The target is carbohydrate deacetylase from Brevibacillus brevis.

Target sequence: MKLIVNADDFGYSKGVNLGIVEAHREGVVTSATLMVNMEGFEHAVGLAKEHPTLGVGIHLVLTCGSPVSQDVPSLTDGEGRFRRGQDHLISAVPEEIERELRAQLGRFVAAGLKLTHIDSHHHVHAHPAILPIVLKLAEEYRVPVRYPWLFGTQEKRDQLSILTTEGFSHHFYGDDLTVQSFVRIVEDMADYPVVEIMTHPAYLDEAVLTGSSYAKQRTTELKILTAAELKQYIHDQKIQLVTFSELG

Starting minibinder sequence: MSESERKILRLIARWFFESGEAAKHIRRSAKARRLYEKVKAAKDEDERLDAIVKLFVSYLNSFMR

The predicted pose of the binder on its target:
């Protein structure tokens, strides 16, 4: 089994960034996805360059912060910020969606990082109005995309003609997580050749405490992802920790 | 609606209903039950797929934090 352990929300804030780097340096995180529109972006770019073993993809954002591009009114509120929730995306202008997502990818590349893959904040790339545009951009950039279906089959993936993992789990999330929570997910997906597990490790700061309802839980994830018990399990099961750059 | 959009929506619909995820969402949410009534009342495929999109988006919103 090959396992990608991805830390979402890289670039959200300095506390999130430092937690992700700790989870990579001392733990099992191999990959992170970078938000290019959040306050921690420049700090995360610096950290990514200092830690070249961390695979860094883009974490596309349509649901928090502000757009990178100009003139995308179907995506924003009256103050020029992205709207919360995903209902408004049903009627968003496709040209504005593409303009914004392309601008986010452009900002990632302009930072001088090697793009490993695409995923999104709040799974927005699974949204029916967004998915076709993301697939087009992924083909253009020649990179994999996080598996858009939580329970899809390889046949449905092949029908989409995307490069992605055989398995993806979002279940390492919530309250009362333990090392066994992570181990159970790995065991449930043991028949898949390449699996991604989504994680959110962080040190806390005011930005995450005020901007996200998922705050204290991130510190529990950091503790689990750096635990000696988990590292021993990965070693004993001969699980190969990889990045999206080894997909293919 | 374009044919490429229909193909993607049919794939989403098949997964959503066949996986059991739609049924779980409908059981847990009054909003989802109301949206599902619109799926059942649809008169043609385009109307049905539009209603399924709204139901599926309400499902995606349930994972946002």
């Amino acid at each position: 089994m090959k396992l990608i352990v991805n830390a979402d929300d890289f670039g959200y804030s300095k506390g999130v960034n430092l937690g992700i780097v700790e989870a990579h340096r001392e733990g099992v995180v191999t990959s992170a996805t970078l938000m290019v529109n959040m306050e921690g972006f420049e700090h995360a770019v610096g950290l990514a360059k200092e830690h070249p073993t961390l695979g860094v993809g883009i974490h596309l954002v349509l649901t928090c912060g502000s757009p990178v591009s100009q003139d995308v009114p179907s995506l924003t509120d009256g103050e020029g910020r992205f709207r919360r929730g995903q209902d408004h995306l049903i009627s968003a202008v496709p040209e504005e969606i593409e303009r914004e997502l392309r601008a986010q990818l452009g900002r990632f590349v302009a930072a001088g990082l090697k793009l490993t893959h695409i995923d999104s904040h709040h799974h927005v790339h699974a949204h029916p109005a967004i998915l076709p545009i993301v697939l087009k951009l992924a083909e253009e950039y020649r990179v994999p995309v996080r598996y858009p279906w939580l329970f899809g089959t390889q046949e449905k993936r092949d029908q989409l003609s995307i490069l992605t993992t055989e398995g993806f789990s979002h279940h390492f999330y919530g309250d009362d997580l333990t090392v066994q929570s992570f181990v159970r997910i790995v065991e449930d997906m043991a028949d898949y050749p390449v699996v991604e597990i989504m994680t959110h490790p962080a040190y806390l700061d005011e930005a995450v405490l005020t901007g996200s309802s998922y705050a204290k839980q991130r510190t529990t994830e950091l503790k689990i992802l750096t635990a000696a018990e988990l590292k021993q399990y990965i070693h004993d099961q001969k699980i190969q920790l990889v990045t999206f750059s080894e997909l293919g | 609606m374009s044919e490429s959009e229909r193909k993607i929506l049919r794939l989403i619909a098949r997964w959503f209903f066949e996986s059991g995820e739609a049924a779980k969402h409908i059981r847990r949410s009054a909003k989802a039950r109301r949206l599902y009534e619109k799926v059942k009342a649809a008169k043609d495929e385009d109307e049905r797929l539009d209603a399924i999109v709204k139901l599926f988006v309400s499902y995606l919103n349930s994972f946002m934090r």

All structures and binding effects described here are computed predictions, not measurements made at the bench.

Do K31R and F56Y together help or hurt the starting design? They help slightly, by prediction. Binder position 31 keeps its salt bridge to target D87. On helix 4, the new tyrosine still rests against target P128, but also reaches L150 and hydrogen bonds to the backbone of A126. Giving a well-placed ring a hydroxyl with a partner is a plausible benefit, though neither swap is tested alone. Both carry forward into the running best.

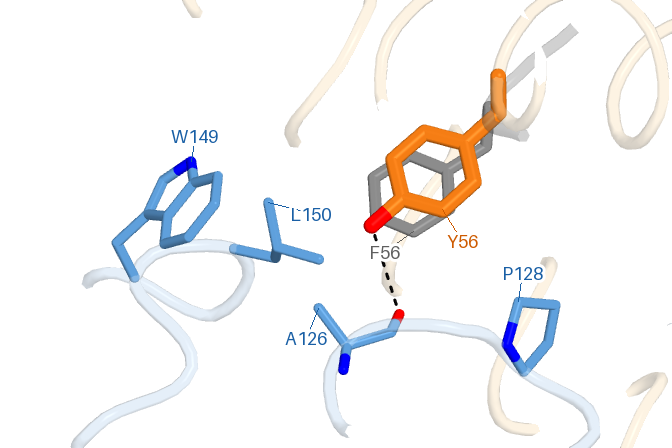
F56Y beside target A126, P128, W149 and L150, with the old side chain gray, the new one orange and target residues blue. The close-ups each come from a single predicted structure, whose polar contacts are dashed; the text counts only contacts that most of the models share.

Suppose we introduce M64N: what happens to binding? Predicted binding falls sharply. In the binder's terminal loop, methionine lies against target T63, G85 and H122, whereas asparagine reaches only H122. A short polar amide probably cannot fill the space that a long, flexible, nonpolar chain occupies. M64 stays.

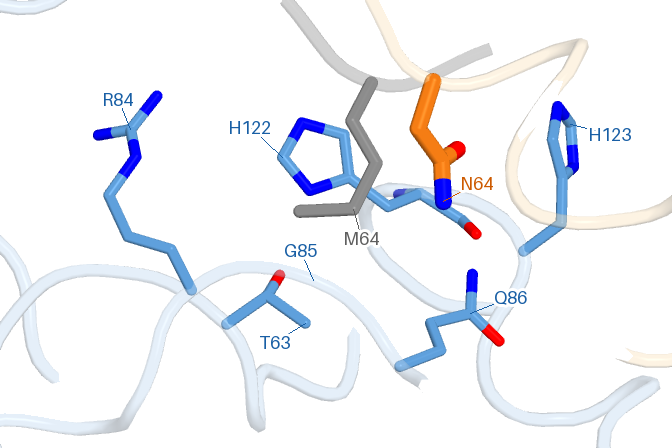
M64N among target T63, G85, Q86 and H122.

After R31N and R65W, does binding go down? Yes, it is predicted to go far down. Asparagine at binder position 31 loses the salt bridge to target D87. At the tail, tryptophan trades arginine's packing against target Y173 and Y214 for G85, Q86 and H122, while its backbone hydrogen bonds to Y173. Either the lost charge pair or the rearranged tail could contribute, and neither swap is kept.

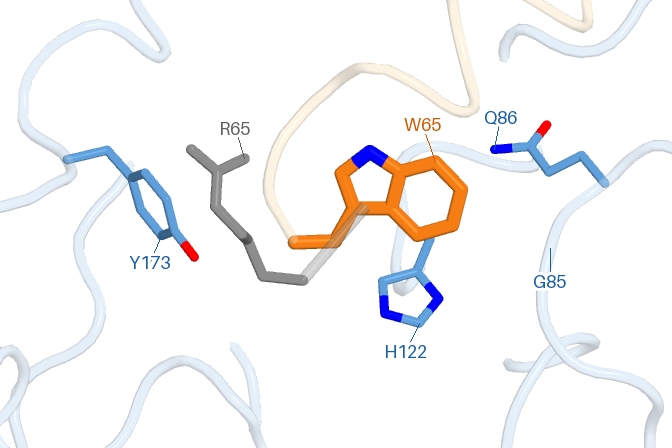
R65W with target G85, Q86, H122 and Y173, the old binder overlaid on the new pose.

Should I8L count as a swap that gains binding? Yes, it brings a clear predicted gain. On helix 1, isoleucine touches target P128, L131 and P132, while leucine touches just the prolines. The contacts alone do not explain the improvement. Leucine generally suits a helix better than isoleucine, which branches close to the backbone, and it may settle more comfortably here. L8 joins the running best.

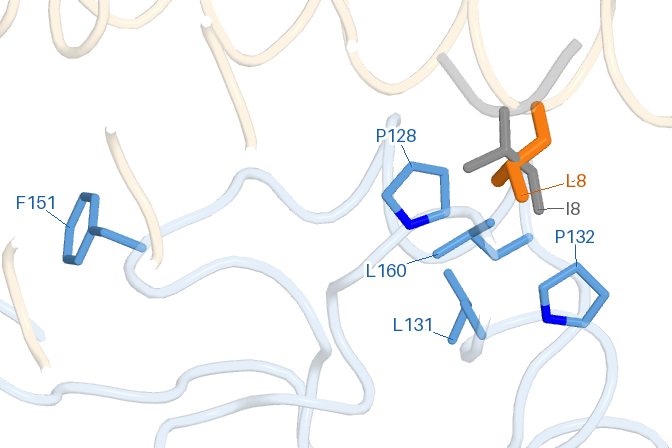
I8L near target P128, L131 and P132.

Consider R14T with R65I. Does the pair raise, lower or preserve binding? It lowers it, in the model. Binder position 14 only grazes the target before and after. Isoleucine at 65 keeps target Y173, adds H123, H170 and M198, and forms a hydrogen bond from its backbone to that of H122. Meanwhile, binder I12 and W15 lose target W149, so the better-buried tail may come at the expense of helix 1. The candidate is set aside.

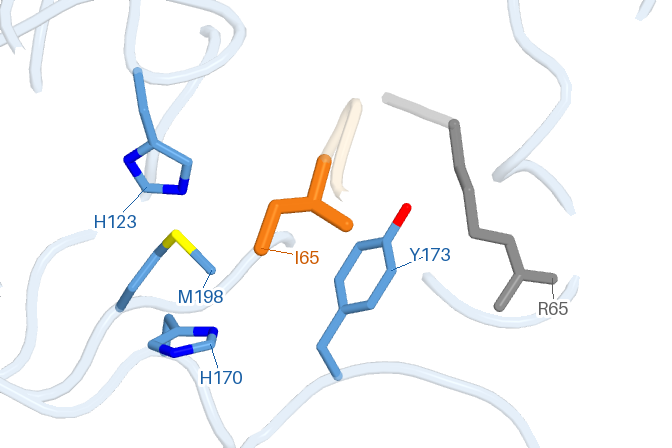
R65I with target H123, H170, Y173 and M198, the old binder overlaid on the new pose.

If K54I and L60Y were the only differences from the running best, would binding remain the same? No, it is predicted to drop steeply. Binder K54 only brushes target I90, but L60 nestles against Q86, A126 and H127. The candidate cannot be placed reliably on the target, so its contacts are unknown. Tyrosine may be too bulky for the leucine's site, although K54I could share the blame. Both are dropped.

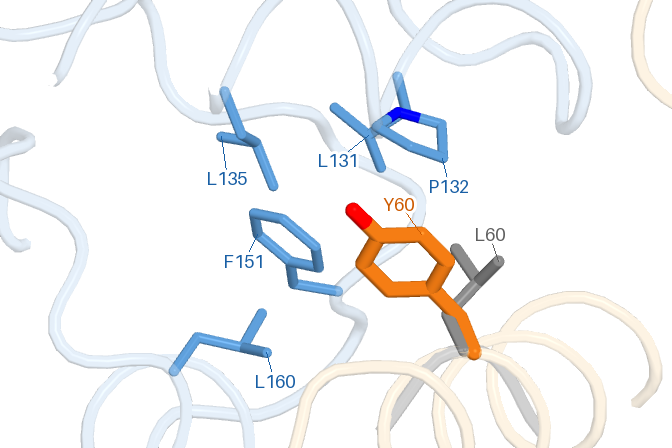
L60Y with target L131, P132, F151 and L160, the old binder overlaid on the new pose.

Do E18Q and V57R help or hurt? They hurt predicted binding badly. E18Q removes the charge that pairs with target K156. V57R puts a long, charged chain where a compact valine fits among target Q86, D87, I90 and H127. Crowding is a reasonable suspicion, but the modelled complex is too uncertain to show it, and the two effects cannot be separated. The running best stands.

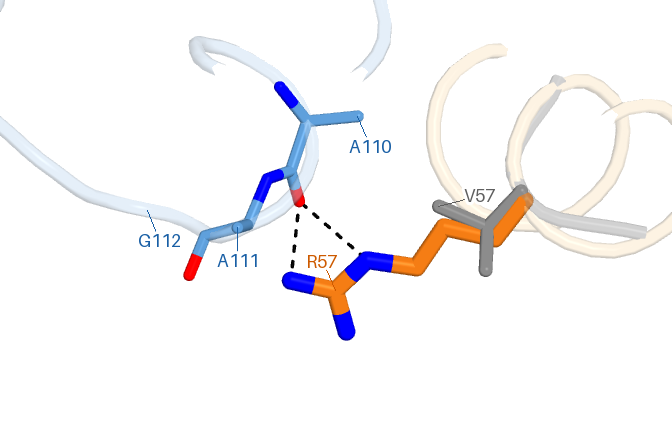
V57R with target A110, A111 and G112, the old binder overlaid on the new pose.

Say we make R31K and R65M: what becomes of binding? It is expected to decrease. Lysine still forms the salt bridge to target D87, and methionine still lies against target Y173, adding a hydrogen bond from its backbone to H122. These contacts offer no obvious cause. Arginine's broad, charged tip may be useful at either position, and both arginines remain.

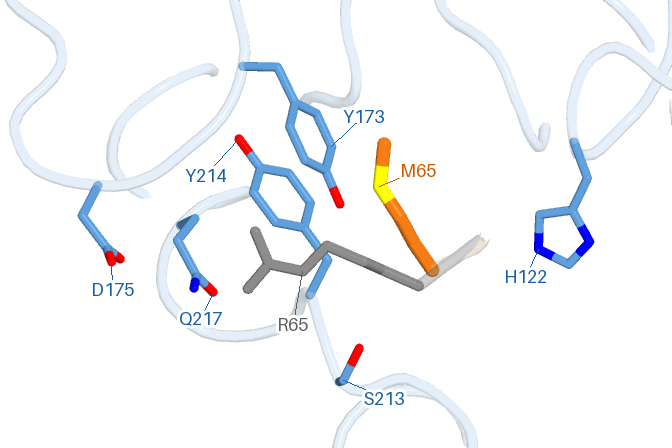
R65M near target H122, Y173, S213 and Y214.

Does binding fall after V53Y? Yes, the computed loss is large. On helix 4, valine sits against target I90 and P128. Tyrosine keeps both and adds hydrogen bonds to H127 and the backbones of Q86, D87 and I90. Yet binder L9, L11 and I12 lose their respective contacts with target P128, Q159 and W149. The larger ring probably shifts how helix 1 sits, at a cost that local hydrogen bonds do not repay. V53 stays.

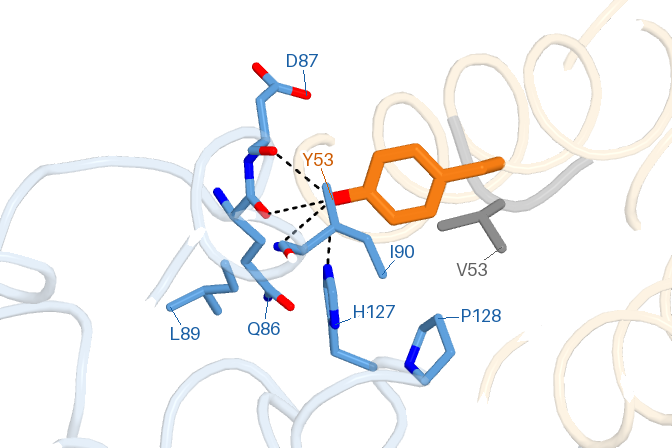
V53Y among target Q86, D87, I90, H127 and P128.

Is L8F with R65Q a candidate that gains binding? No, it loses a great deal in the prediction. Phenylalanine keeps target P128 and P132 and adds L131 and L160. Glutamine stays against target Y173 and hydrogen bonds through its backbone to H122. Elsewhere, binder V53 loses target I90. An oversized ring at 8 or the missing charge at 65 might be responsible, and neither swap carries forward.

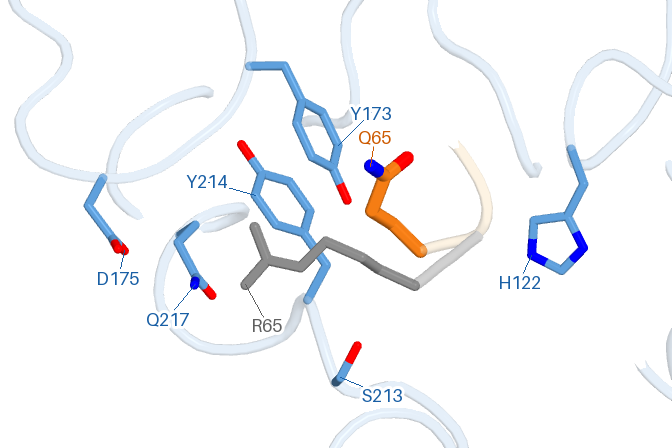
R65Q near target H122, Y173, S213 and Y214.

Take R31H and Y59F together. Do they raise, lower or preserve binding? They roughly preserve it, as modelled. Histidine gives up the salt bridge to target D87, while phenylalanine settles against target L150, which the tyrosine only skimmed. Either the salt bridge matters little or the added nonpolar contact offsets its loss. The running best is unchanged.

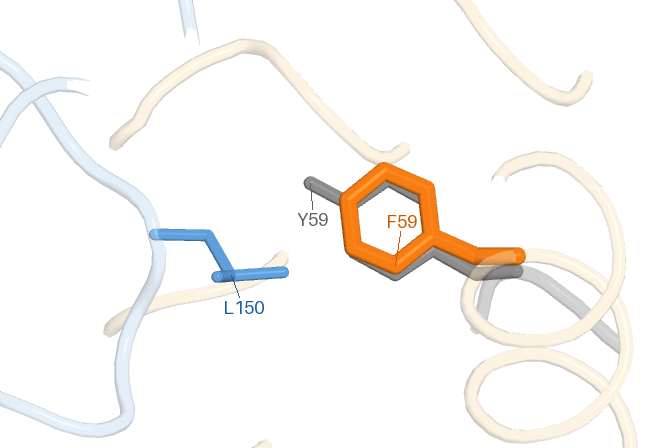
Y59F beside target L150.

With only A30P and R65H changed, would binding stay the same? No, predicted binding would decrease. Binder position 30 makes no lasting contact with the target in either form. Histidine at 65 keeps target Y173 and adds a hydrogen bond from its backbone to S213. Proline might disturb helix 3, or histidine might be a poor substitute for arginine. The pair is left behind.

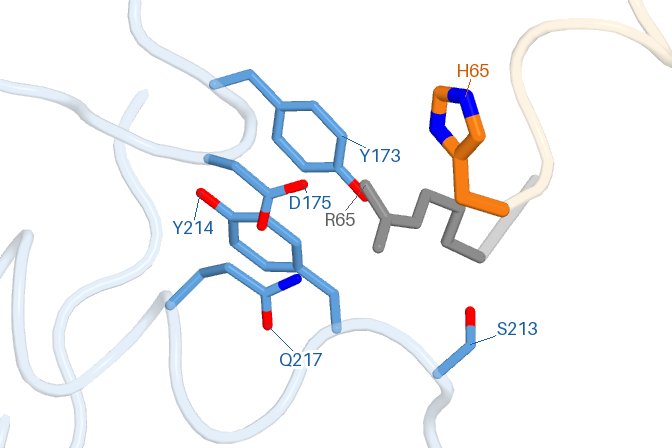
R65H near target Y173, S213 and Y214.

Does L60M help or hurt? It hurts, according to the prediction. Binder L60 fits against target Q86, A126 and H127, whereas methionine leaves all of these for H123. Both side chains are nonpolar and similar in size, so leucine's branched shape seems to be what this site prefers. L60 is retained.

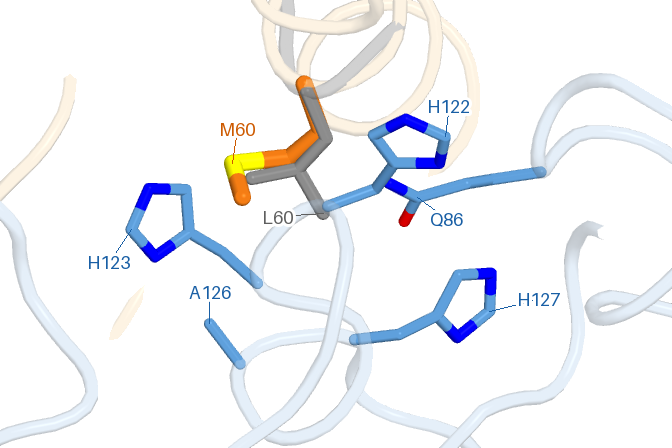
L60M among target Q86, H123, A126 and H127.

What happens to binding if we introduce W15L and F63L? Predicted binding increases slightly. Leucine at 15 keeps target W149 and F151, but gives up tryptophan's contact with K156 and its hydrogen bond to the F151 backbone. Leucine at 63 keeps target L150 and loses H170. Binder F16 and S19 now reach target F151, suggesting that smaller side chains let their neighbours move closer. The swaps enter the running best together, with the credit undivided.

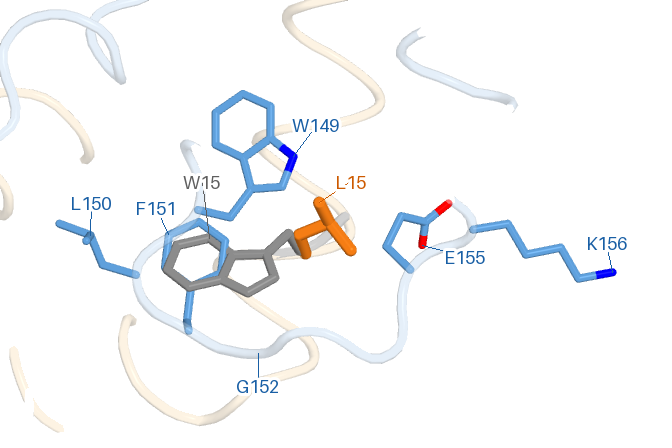
W15L beside target W149, F151 and K156.

After L9V and L11K, does binding go down? No, it stays about level in the model. The shorter valine at 9 nearly loses touch with target P128. Lysine at 11 leaves target L160 and hydrogen bonds to Q159, but also lies against the like-charged K156. Small gains and costs may cancel along this stretch of helix 1. Both leucines stay.

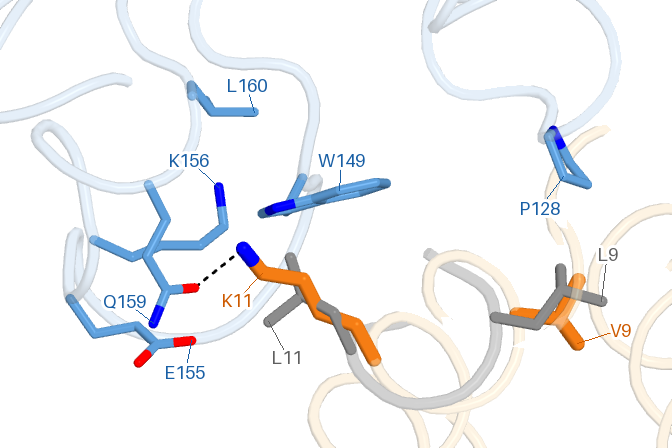
L9V and L11K with target P128, K156, Q159 and L160.

Should R14K with R65Y be counted as a gain? No, the predicted effect is about neutral. Binder position 14 goes from grazing target Q159 to sitting near the positive K156. Tyrosine at 65 leaves target Y173 to lie against G85 and H122, hydrogen bonding to the G85 backbone, while binder M64 loses G85. The tail appears to exchange one workable arrangement for another. Neither swap is adopted.

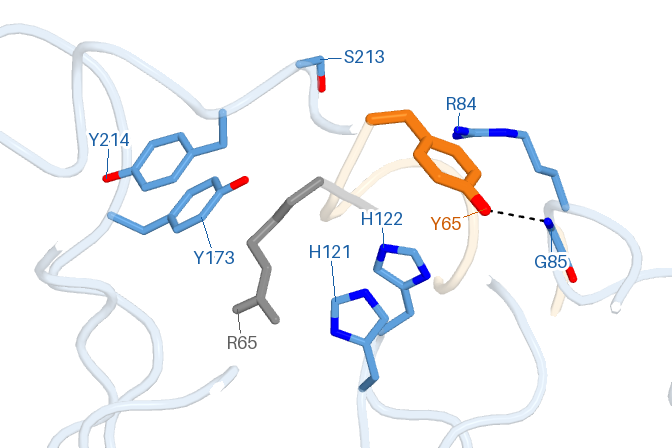
R65Y near target G85, H122 and Y173.

Now consider R14Y with R65T. Is binding raised, lowered or preserved? It is predicted to be lowered. Tyrosine at 14 rests against target K156, where arginine only brushed Q159. Threonine keeps target Y173 and adds a hydrogen bond to it, but binder L8 loses target P128. The contacts do not settle the cause, and the running best holds.

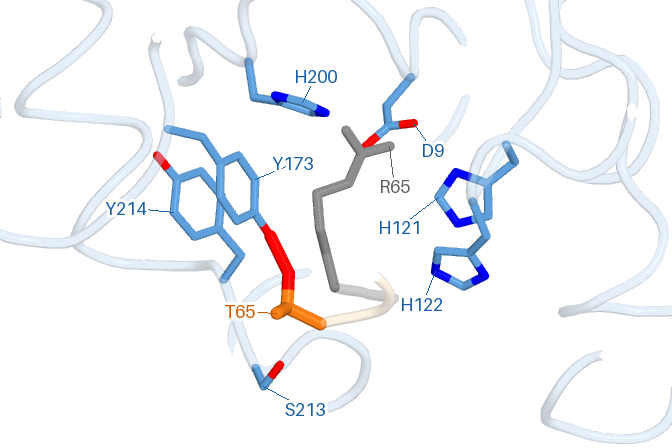
R65T near target H122, Y173 and Y214.

The best design overall carries I8L, W15L, K31R, F56Y and F63L. It is predicted to bind far better than the start, and its interface is modelled with confidence.

Final sequence: MSESERKLLRLIARLFFESGEAAKHIRRSARARRLYEKVKAAKDEDERLDAIVKLYVSYLNSLMR

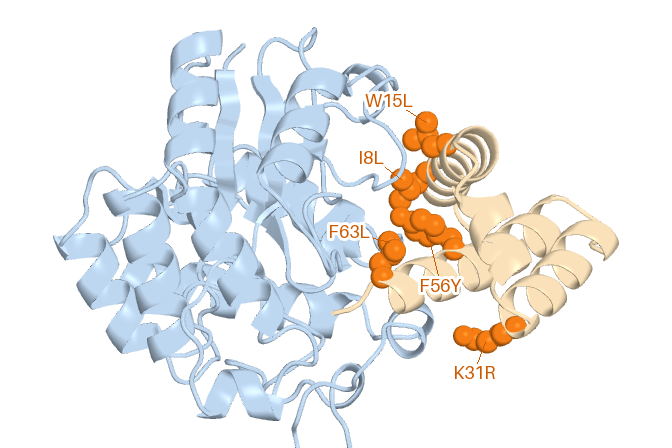
The final complex, with the target pale blue, the binder pale orange and side chains that differ from the start as orange spheres.

So what does this target want from a binder? Along helix 1, the predictions favor medium-sized nonpolar side chains, with binder L8, I12 and L15 covering target P128, P132, W149 and F151. Leucine at 8 is the one improvement shown in isolation, while the leucines at 15 and 63 help slightly as a pair. Positions 9 and 11 appear more forgiving.

On helix 4, they favor compact V53 and V57 and branched L60 against the surface formed by target Q86, I90 and H127. Binder Y56 and N61 add hydrogen bonds to the target backbone, and R31 on helix 3 pairs with target D87, though that bridge may be dispensable. In the tail, they favor a long, nonpolar M64 against target T63, G85 and H122, followed by R65 against Y173. Only the candidate with tyrosine at 65 holds level with arginine, but every replacement there comes with a second swap.

The predictions argue against a bulky ring at 53, methionine at 60 and a short polar residue at 64, and less certainly against large side chains at 8, 57 and 60. Above all, they favor a fit that seats both helices together, since extra contacts at one position often accompany weaker predicted binding overall.